The target is the nascent polypeptide-associated complex protein, or a portion of it, with the sequence: MIPGRMNSREMRRLMAQMGIKSTEMDDVTKVIFKGKTKDYVIDNAQVTMIEAQGVKTFQVVGTMREVPKEPEEKKEESFPEDDIKLVMEQASVSREKAIEALKASGGEPAQAIMNLMQK

The starting design, a minibinder of 64 residues, has the sequence: SREADEEEAMRMARELVEEYRRTGDGTPREAAREFKERLKERFPDASPAFLINQVVALIQLLMQ

The two are predicted to dock like this:
């Protein structure tokens, strides 16, 4: 028997019969591998989670680029200038303290202002 | 090496699929189970991730 083209449903059914569960993670669009010396980024990533015997593995498809390893403060803490200024003005703090407060507050200016004013 | 093991596992997969196609014996499920057993015998210390990935690769070959 020559298998014709199996559609995705047929392949998932066979995997399930083998105890392998395949889940498309459609809400994932970017994957970042945090390396020891550099990071690797895959934009527009297609991610499939494969589960078997209590183990999860992930297939990631996309174009990978290498980036210099950066502290998260620049990537996650690259806040809009307007938000930084708002925190500085409302809490009467320096730019550096405003950035630290935004970092601690997940980028939310109102929370950052409240945290700074609780001293 | 890991690369050499992956190449050997792929060769095993191609041989099993070819045999399955030539004989017409069994089902795709039975071929996949047979391959999993052959992997465990050949690579007794293989990680679960290695085994899973190679079984998935076999299933993809069966789609061709």
């Amino acid at each position: 028997m020559i298998p014709g083209r199996m559609n995705s449903r047929e392949m998932r059914r066979l995997m399930a019969q083998m105890g392998i569960k395949s889940t498309e993670m459609d809400d994932v669009t970017k994957v970042i591998f945090k390396g020891k010396t550099k990071d690797y980024v895959i934009d527009n990533a297609q991610v499939t989670m494969i589960e078997a015997q209590g183990v999860k593995t992930f297939q990631v498809v996309g174009t990978m680029r290498e980036v210099p390893k950066e502290p998260e403060e620049k990537k996650e803490e690259s806040f809009p200038e307007d938000d930084i200024k708002l925190v500085m003005e409302q809490a009467s703090v320096s730019r550096e303290k405003a950035i630290e407060a935004l970092k601690a507050s997940g980028g939310e200016p109102a929370q950052a202002i409240m945290n700074l004013m609780q001293k | 090496s890991r690369e050499a093991d992956e190449e050997e596992a792929m060769r095993m997969a191609r041989e099993l699929v070819e045999e399955y196609r030539r004989t017409g014996d069994g089902t795709p499920r039975e071929a996949a189970r047979e391959f999993k057993e052959r992997l465990k015998e050949r690579f007794p210390d293989a990680s679960p991730a290695f085994l899973i990935n190679q079984v998935v690769a076999l299933i993809q070959l069966l789609m061709q």

The site on the target is rich in methionine and largely hydrophobic. It comprises a helical stretch (M11, L14, M15, Q17, M18), strand residues (T48, I50, A52, V55, T57, Q59) and loop residues (M1 through M6, I20, Q53). Nothing here has been tested at the bench, and every structure and outcome is computed. The starting design, initially the best design so far, has no reliable placement on the target.

The first mutant swaps I to V at position 59 and L to H at position 62, both in the binder's third helix. The predicted consequence for complex formation is a loss. Both swaps reduce hydrophobic surface, but neither design docks reliably, so no contact can be blamed.

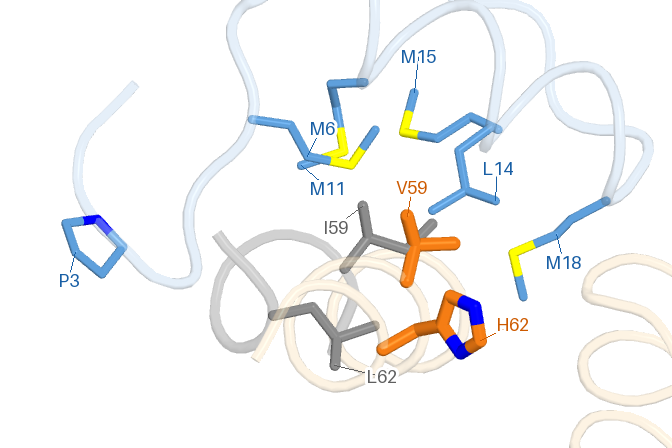
I to V at 59 and L to H at 62 near target M6, M11, L14 and M15, with old side chains gray, new ones orange and target residues blue. Each close-up shows one of several predicted models, with close polar atoms joined by dashes; the text counts only contacts that most of the models share.

Placed in the best design so far, R to A at position 33 leaves predicted binding about where it was. Removing this long, charged side chain from the second helix does not settle the pose, and the swap is dropped.

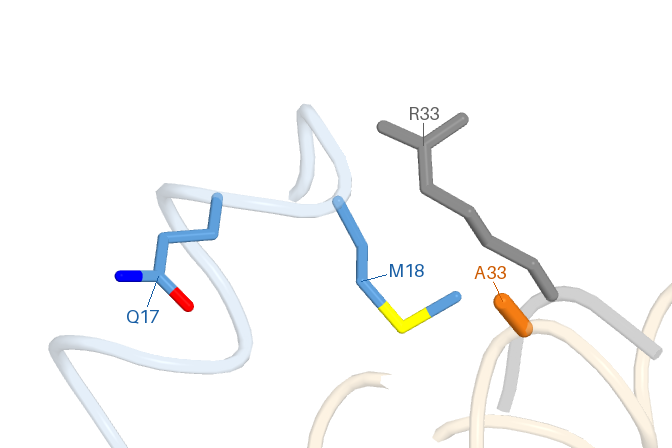
R to A at 33, with target Q17 and M18.

The next mutant carries Q to E at position 64. Between it and the best design so far, the model prefers neither. The added negative charge at the binder's C-terminus leaves the placement uncertain and is not kept.

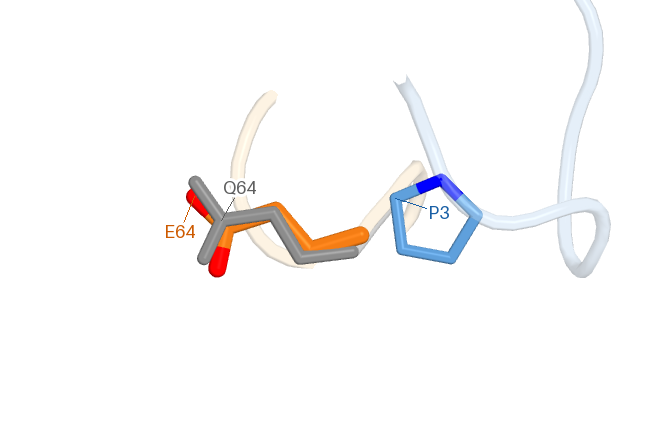
Q to E at 64, with target P3.

With A to R at position 49 and V to M at position 56, the binder is predicted to hold the target more loosely. Both swaps lengthen side chains on the third helix, though without a dependable pose there is no evidence of a clash.

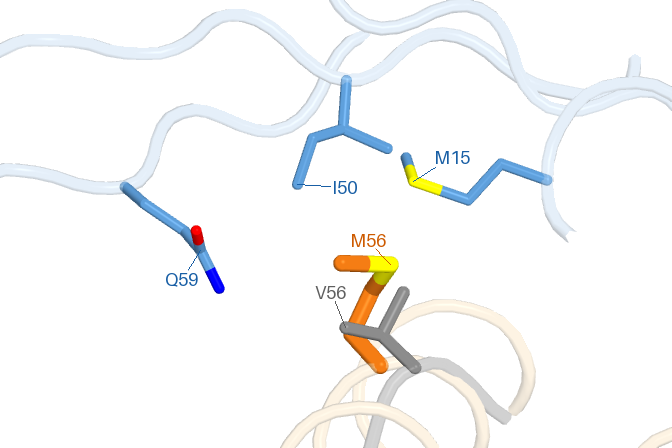
V to M at 56, with target M15, I50 and Q59.

The mutant with R to L at position 21 and P to L at position 28 looks, in the model, like a worse binder than the best design so far. Extra leucines in the first and second helices yield no defined interface, and the starting design stands.

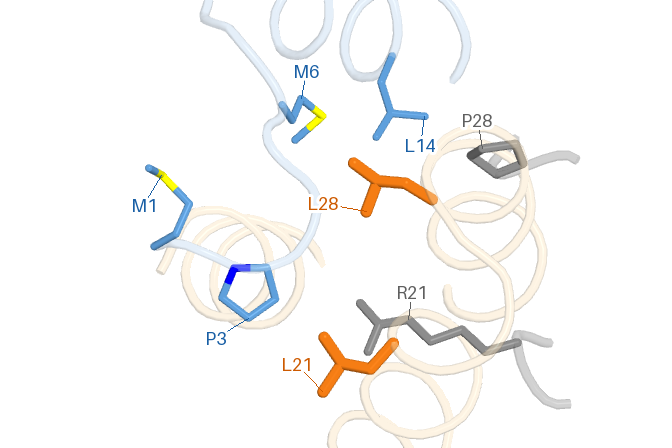
R to L at 21 and P to L at 28, with target M1, P3, M6 and L14.

Swapping G to S at position 24 and A to L at position 32 brings a predicted loss of binding. The former restricts a flexible loop and the latter adds bulk to the second helix. The pose stays unresolved, and the two effects cannot be separated.

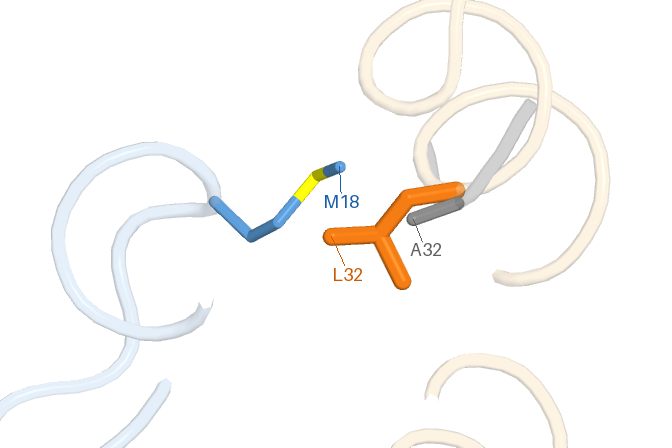
A to L at 32 near target M18, with the old binder laid onto the new pose.

Introducing I to P at position 59 and L to F at position 62 hardly shifts predicted binding. Proline usually disrupts a helix, but a tie between two designs that both lack a credible pose says little about tolerance. Neither swap is retained.

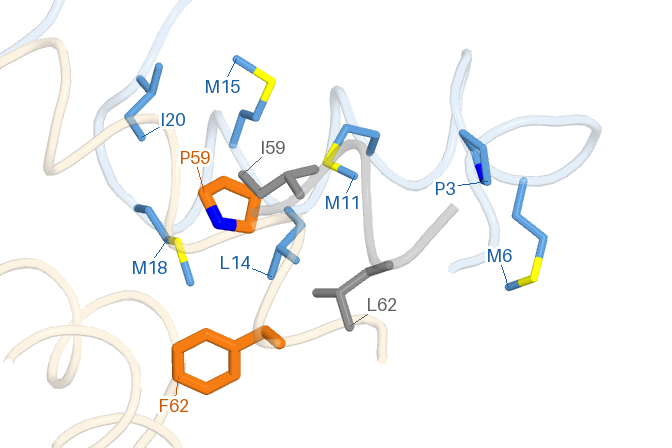
I to P at 59 and L to F at 62, with target M6, M11, L14, M15 and M18.

Another mutant combines R to S at position 2 with G to R at position 26. It and the best design so far are about equal as predicted binders. In effect a positive charge moves from the first helix to the following loop, with no interface emerging, and the mutant is set aside.

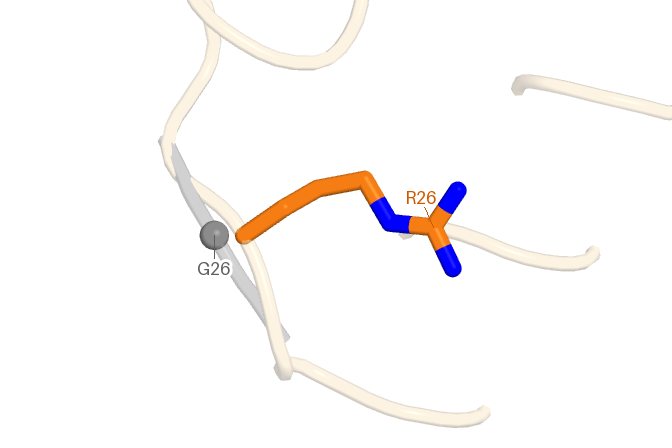
G to R at 26, with the old binder laid onto the new pose and no target residue close enough to draw.

Given Y to K at position 20 and L to R at position 62, the binder is expected to bind more weakly. Charges replacing hydrophobic side chains in the first and third helices may suit a nonpolar site poorly, but there are no trustworthy contacts to confirm this.

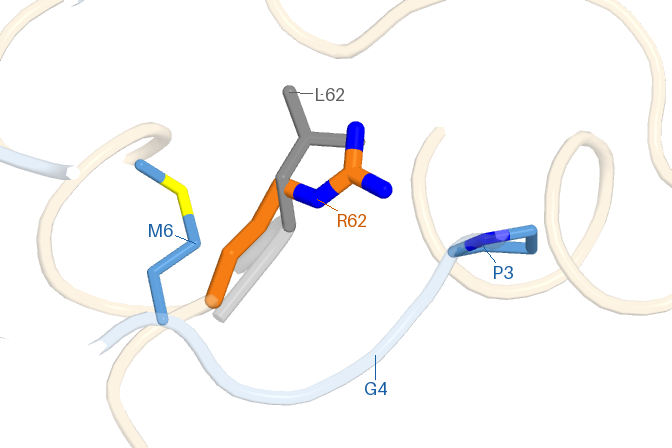
L to R at 62, with target P3, G4 and M6.

The mutant with A to M at position 32 and I to V at position 52 comes out as a poorer predicted binder. One side chain grows in the second helix and one shrinks in the third. Docking remains uncertain, so the result goes unexplained and the starting design stays.

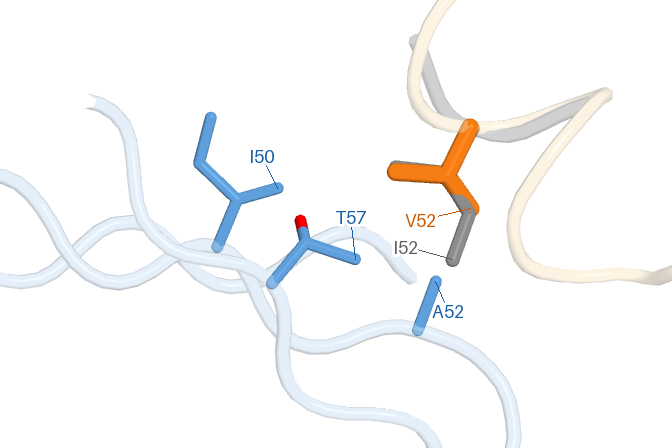
I to V at 52, with target I50, A52 and T57.

Swapping L to M at position 62 and M to G at position 63 gives a predicted gain, and the complex now takes a defined pose. At the end of the third helix, binder M62 rests against target I2 and M6, while binder G63 grazes target R5, M6 and M11. A flexible methionine may adapt to the target's N-terminal loop, and glycine may let that loop approach the backbone, although neither swap is tested alone. This mutant becomes the best design so far.

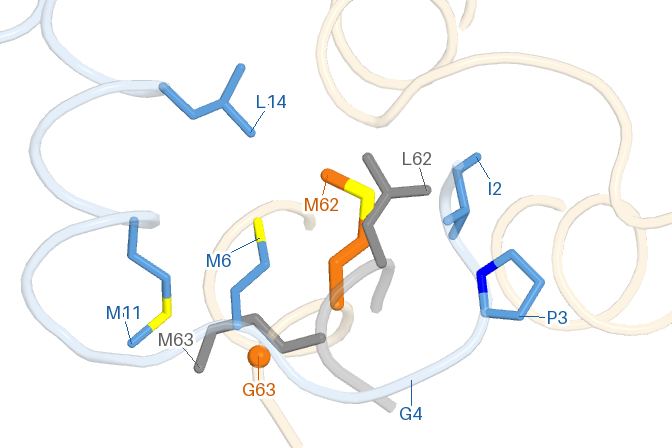
L to M at 62 and M to G at 63, with target I2, P3, G4, M6, M11 and L14.

Placed in this new background, A to V at position 32 shifts predicted binding unfavorably. Binder A32 lies against target M18, and with valine the reliable pose disappears. The spot probably has room for little more than a methyl group, and valine is also less suited to a helix. The earlier losses involving leucine and methionine here are consistent with a preference for small size. Alanine stays.

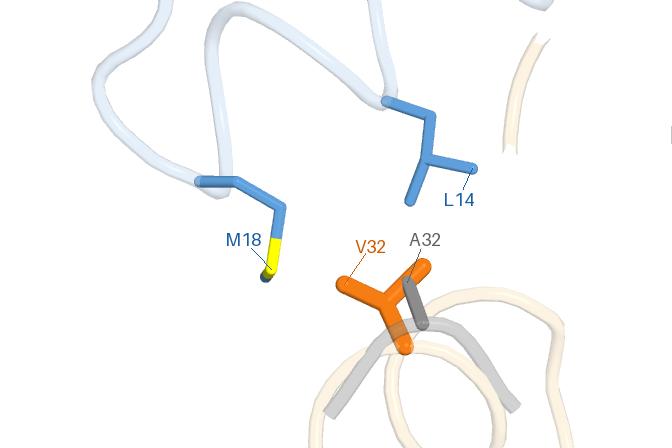
A to V at 32, with target L14 and M18.

The next mutant pairs R to S at position 33 with I to A at position 52. Against the best design so far, it is the better predicted binder. Binder R33 leaned on target M18, which serine only brushes. At binder position 52, isoleucine met target A52 and V55, whereas alanine meets target I20.

The interface also rearranges elsewhere. Binder V56 gains contact with target M15, and binder G63 forms a backbone hydrogen bond with target M6. Binder Y20 loses contact with target I2, and binder G26 loses its backbone hydrogen bond with target M1. The smaller side chains plausibly let the third helix seat differently, and both are carried forward.

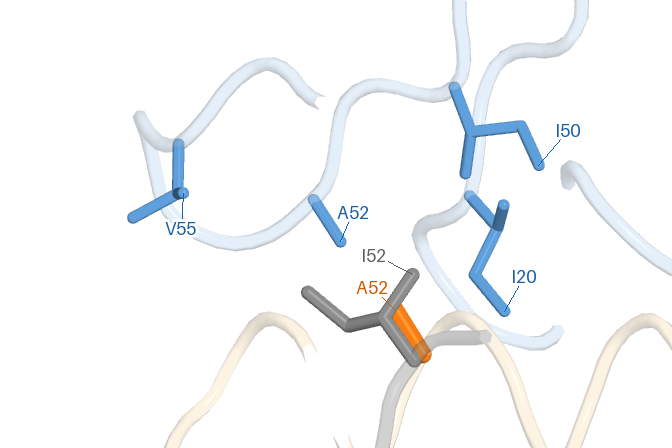
I to A at 52, with target I20, I50, A52 and V55.

With R to H at position 21 and A to V at position 52, the binder is predicted to bind more loosely. Binder H21 makes a hydrogen bond to target R5, where arginine had no steady partner. However, binder V52 touches target A52 instead of I20, and the backbone bond between binder G63 and target M6 is lost. That bond appeared alongside alanine at 52, which suggests that a branched side chain here displaces the helix, though the histidine may contribute. Both swaps are discarded.

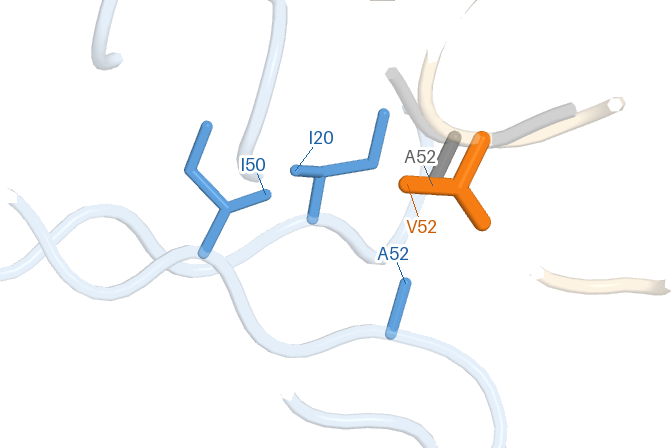
A to V at 52, with target I20, I50 and A52.

The mutant with P to I at position 48 looks, by prediction, like a better binder than the best design so far. Near the start of the third helix, proline made only glancing contact with target Q53. Isoleucine lies against target A52, Q53 and V55, and binder G24 gains a backbone hydrogen bond with target M1. The larger hydrophobic side chain probably helps by covering the patch that binder I52 once touched. The gain belongs to this single swap, which is kept.

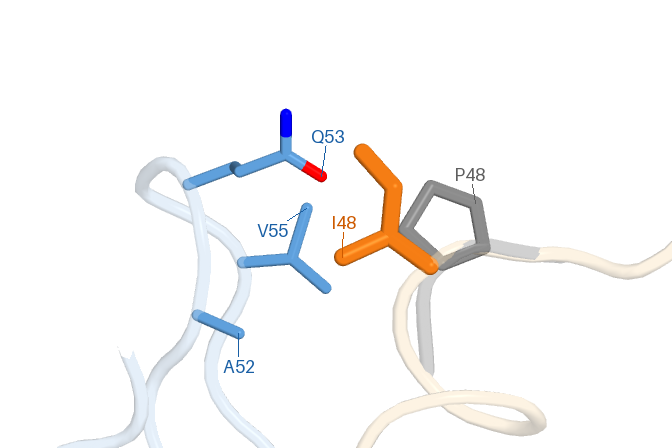
P to I at 48, with target A52, Q53 and V55.

Swapping P to M at position 28 and I to Y at position 59 causes a large predicted loss. Binder P28 had rested on target M6, and binder I59 had nestled among target M11, L14 and M15. The mutant has no dependable pose at all. A rigid aromatic ring with a polar hydroxyl may fit this aliphatic cluster badly, but losing the proline at the start of the second helix could matter too. The previous design is retained.

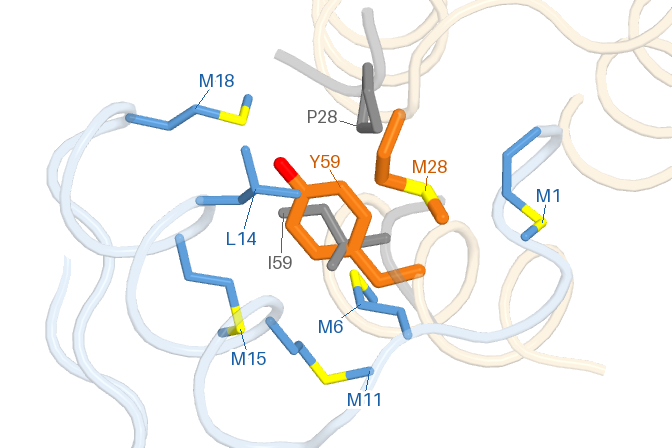
P to M at 28 and I to Y at 59, with target M1, M6, M11, L14, M15 and M18.

Placed in the best design so far, V to I at position 55 and Q to R at position 60 shift predicted binding favorably. Binder I55 keeps valine's partners, target M18 and I20, and its extra carbon may fill the space more fully. Binder Q60 only skimmed target M11, while the longer arginine reaches target Q59 with a hydrogen bond. Either swap could account for the gain, and both are adopted.

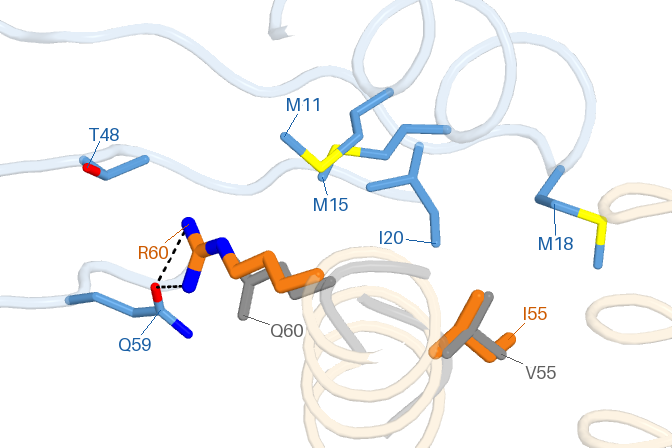
V to I at 55 and Q to R at 60, with target M11, M18, I20 and Q59.

A further mutant carries Y to W at position 20 and R to L at position 29. The model favors neither it nor the best design so far. Binder W20 reaches target G4, where tyrosine had no stable contact. Binder L29 keeps arginine's contacts with target L14 and Q17 and adds M18, and binder M62 picks up target L14. Meanwhile the backbone bond between binder G24 and target M1 is lost, perhaps offsetting the added packing. The swaps are not kept.

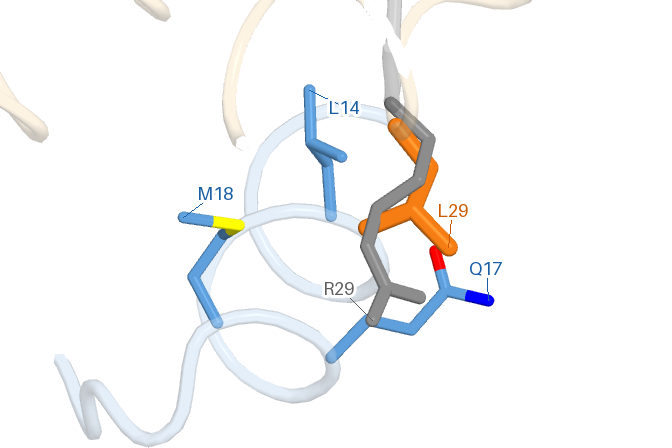
R to L at 29, with target L14, Q17 and M18.

The best design overall is therefore the one that introduced I55 and R60, and it also carries S33, I48, A52, M62 and G63. It is predicted to bind far better than the start, with a confidently modelled interface, and its sequence is: SREADEEEAMRMARELVEEYRRTGDGTPREAASEFKERLKERFPDASIAFLANQIVALIRLMGQ

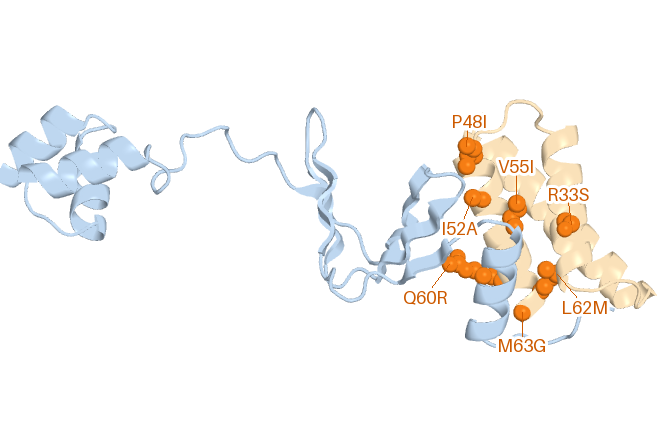
The whole final complex, with the target pale blue, the binder pale orange and the side chains that differ from the start as orange spheres.

For this target, the predictions favor an aliphatic face on the binder's third helix. Binder I48 covers target A52, Q53 and V55, and binder I55 meets target M18 and I20. Binder V56 contacts target M15, I20 and I50, while binder I59 sits among target M11, L14 and M15. From the second helix, binder A32 and K36 flank target M18, and binder R29 lies along target L14 and Q17. Hydrogen bonds complete the interface, from binder R60 to target Q59 and from the backbones of binder G24 and G63 to target M1 and M6.

The predictions also favor small side chains in particular places: alanine at binder position 32, alanine at 52 against target I20, and glycine at 63, which arrived with methionine at 62. Valine at 32 is the clearest thing to avoid. Branched residues at 52, tyrosine at 59 and replacement of P28 are suspect as well, though that evidence comes from paired swaps. Added contacts alone do not ensure a predicted gain, as neither mutant that gave up a backbone hydrogen bond to the target's N-terminal loop without gaining another improved on its parent.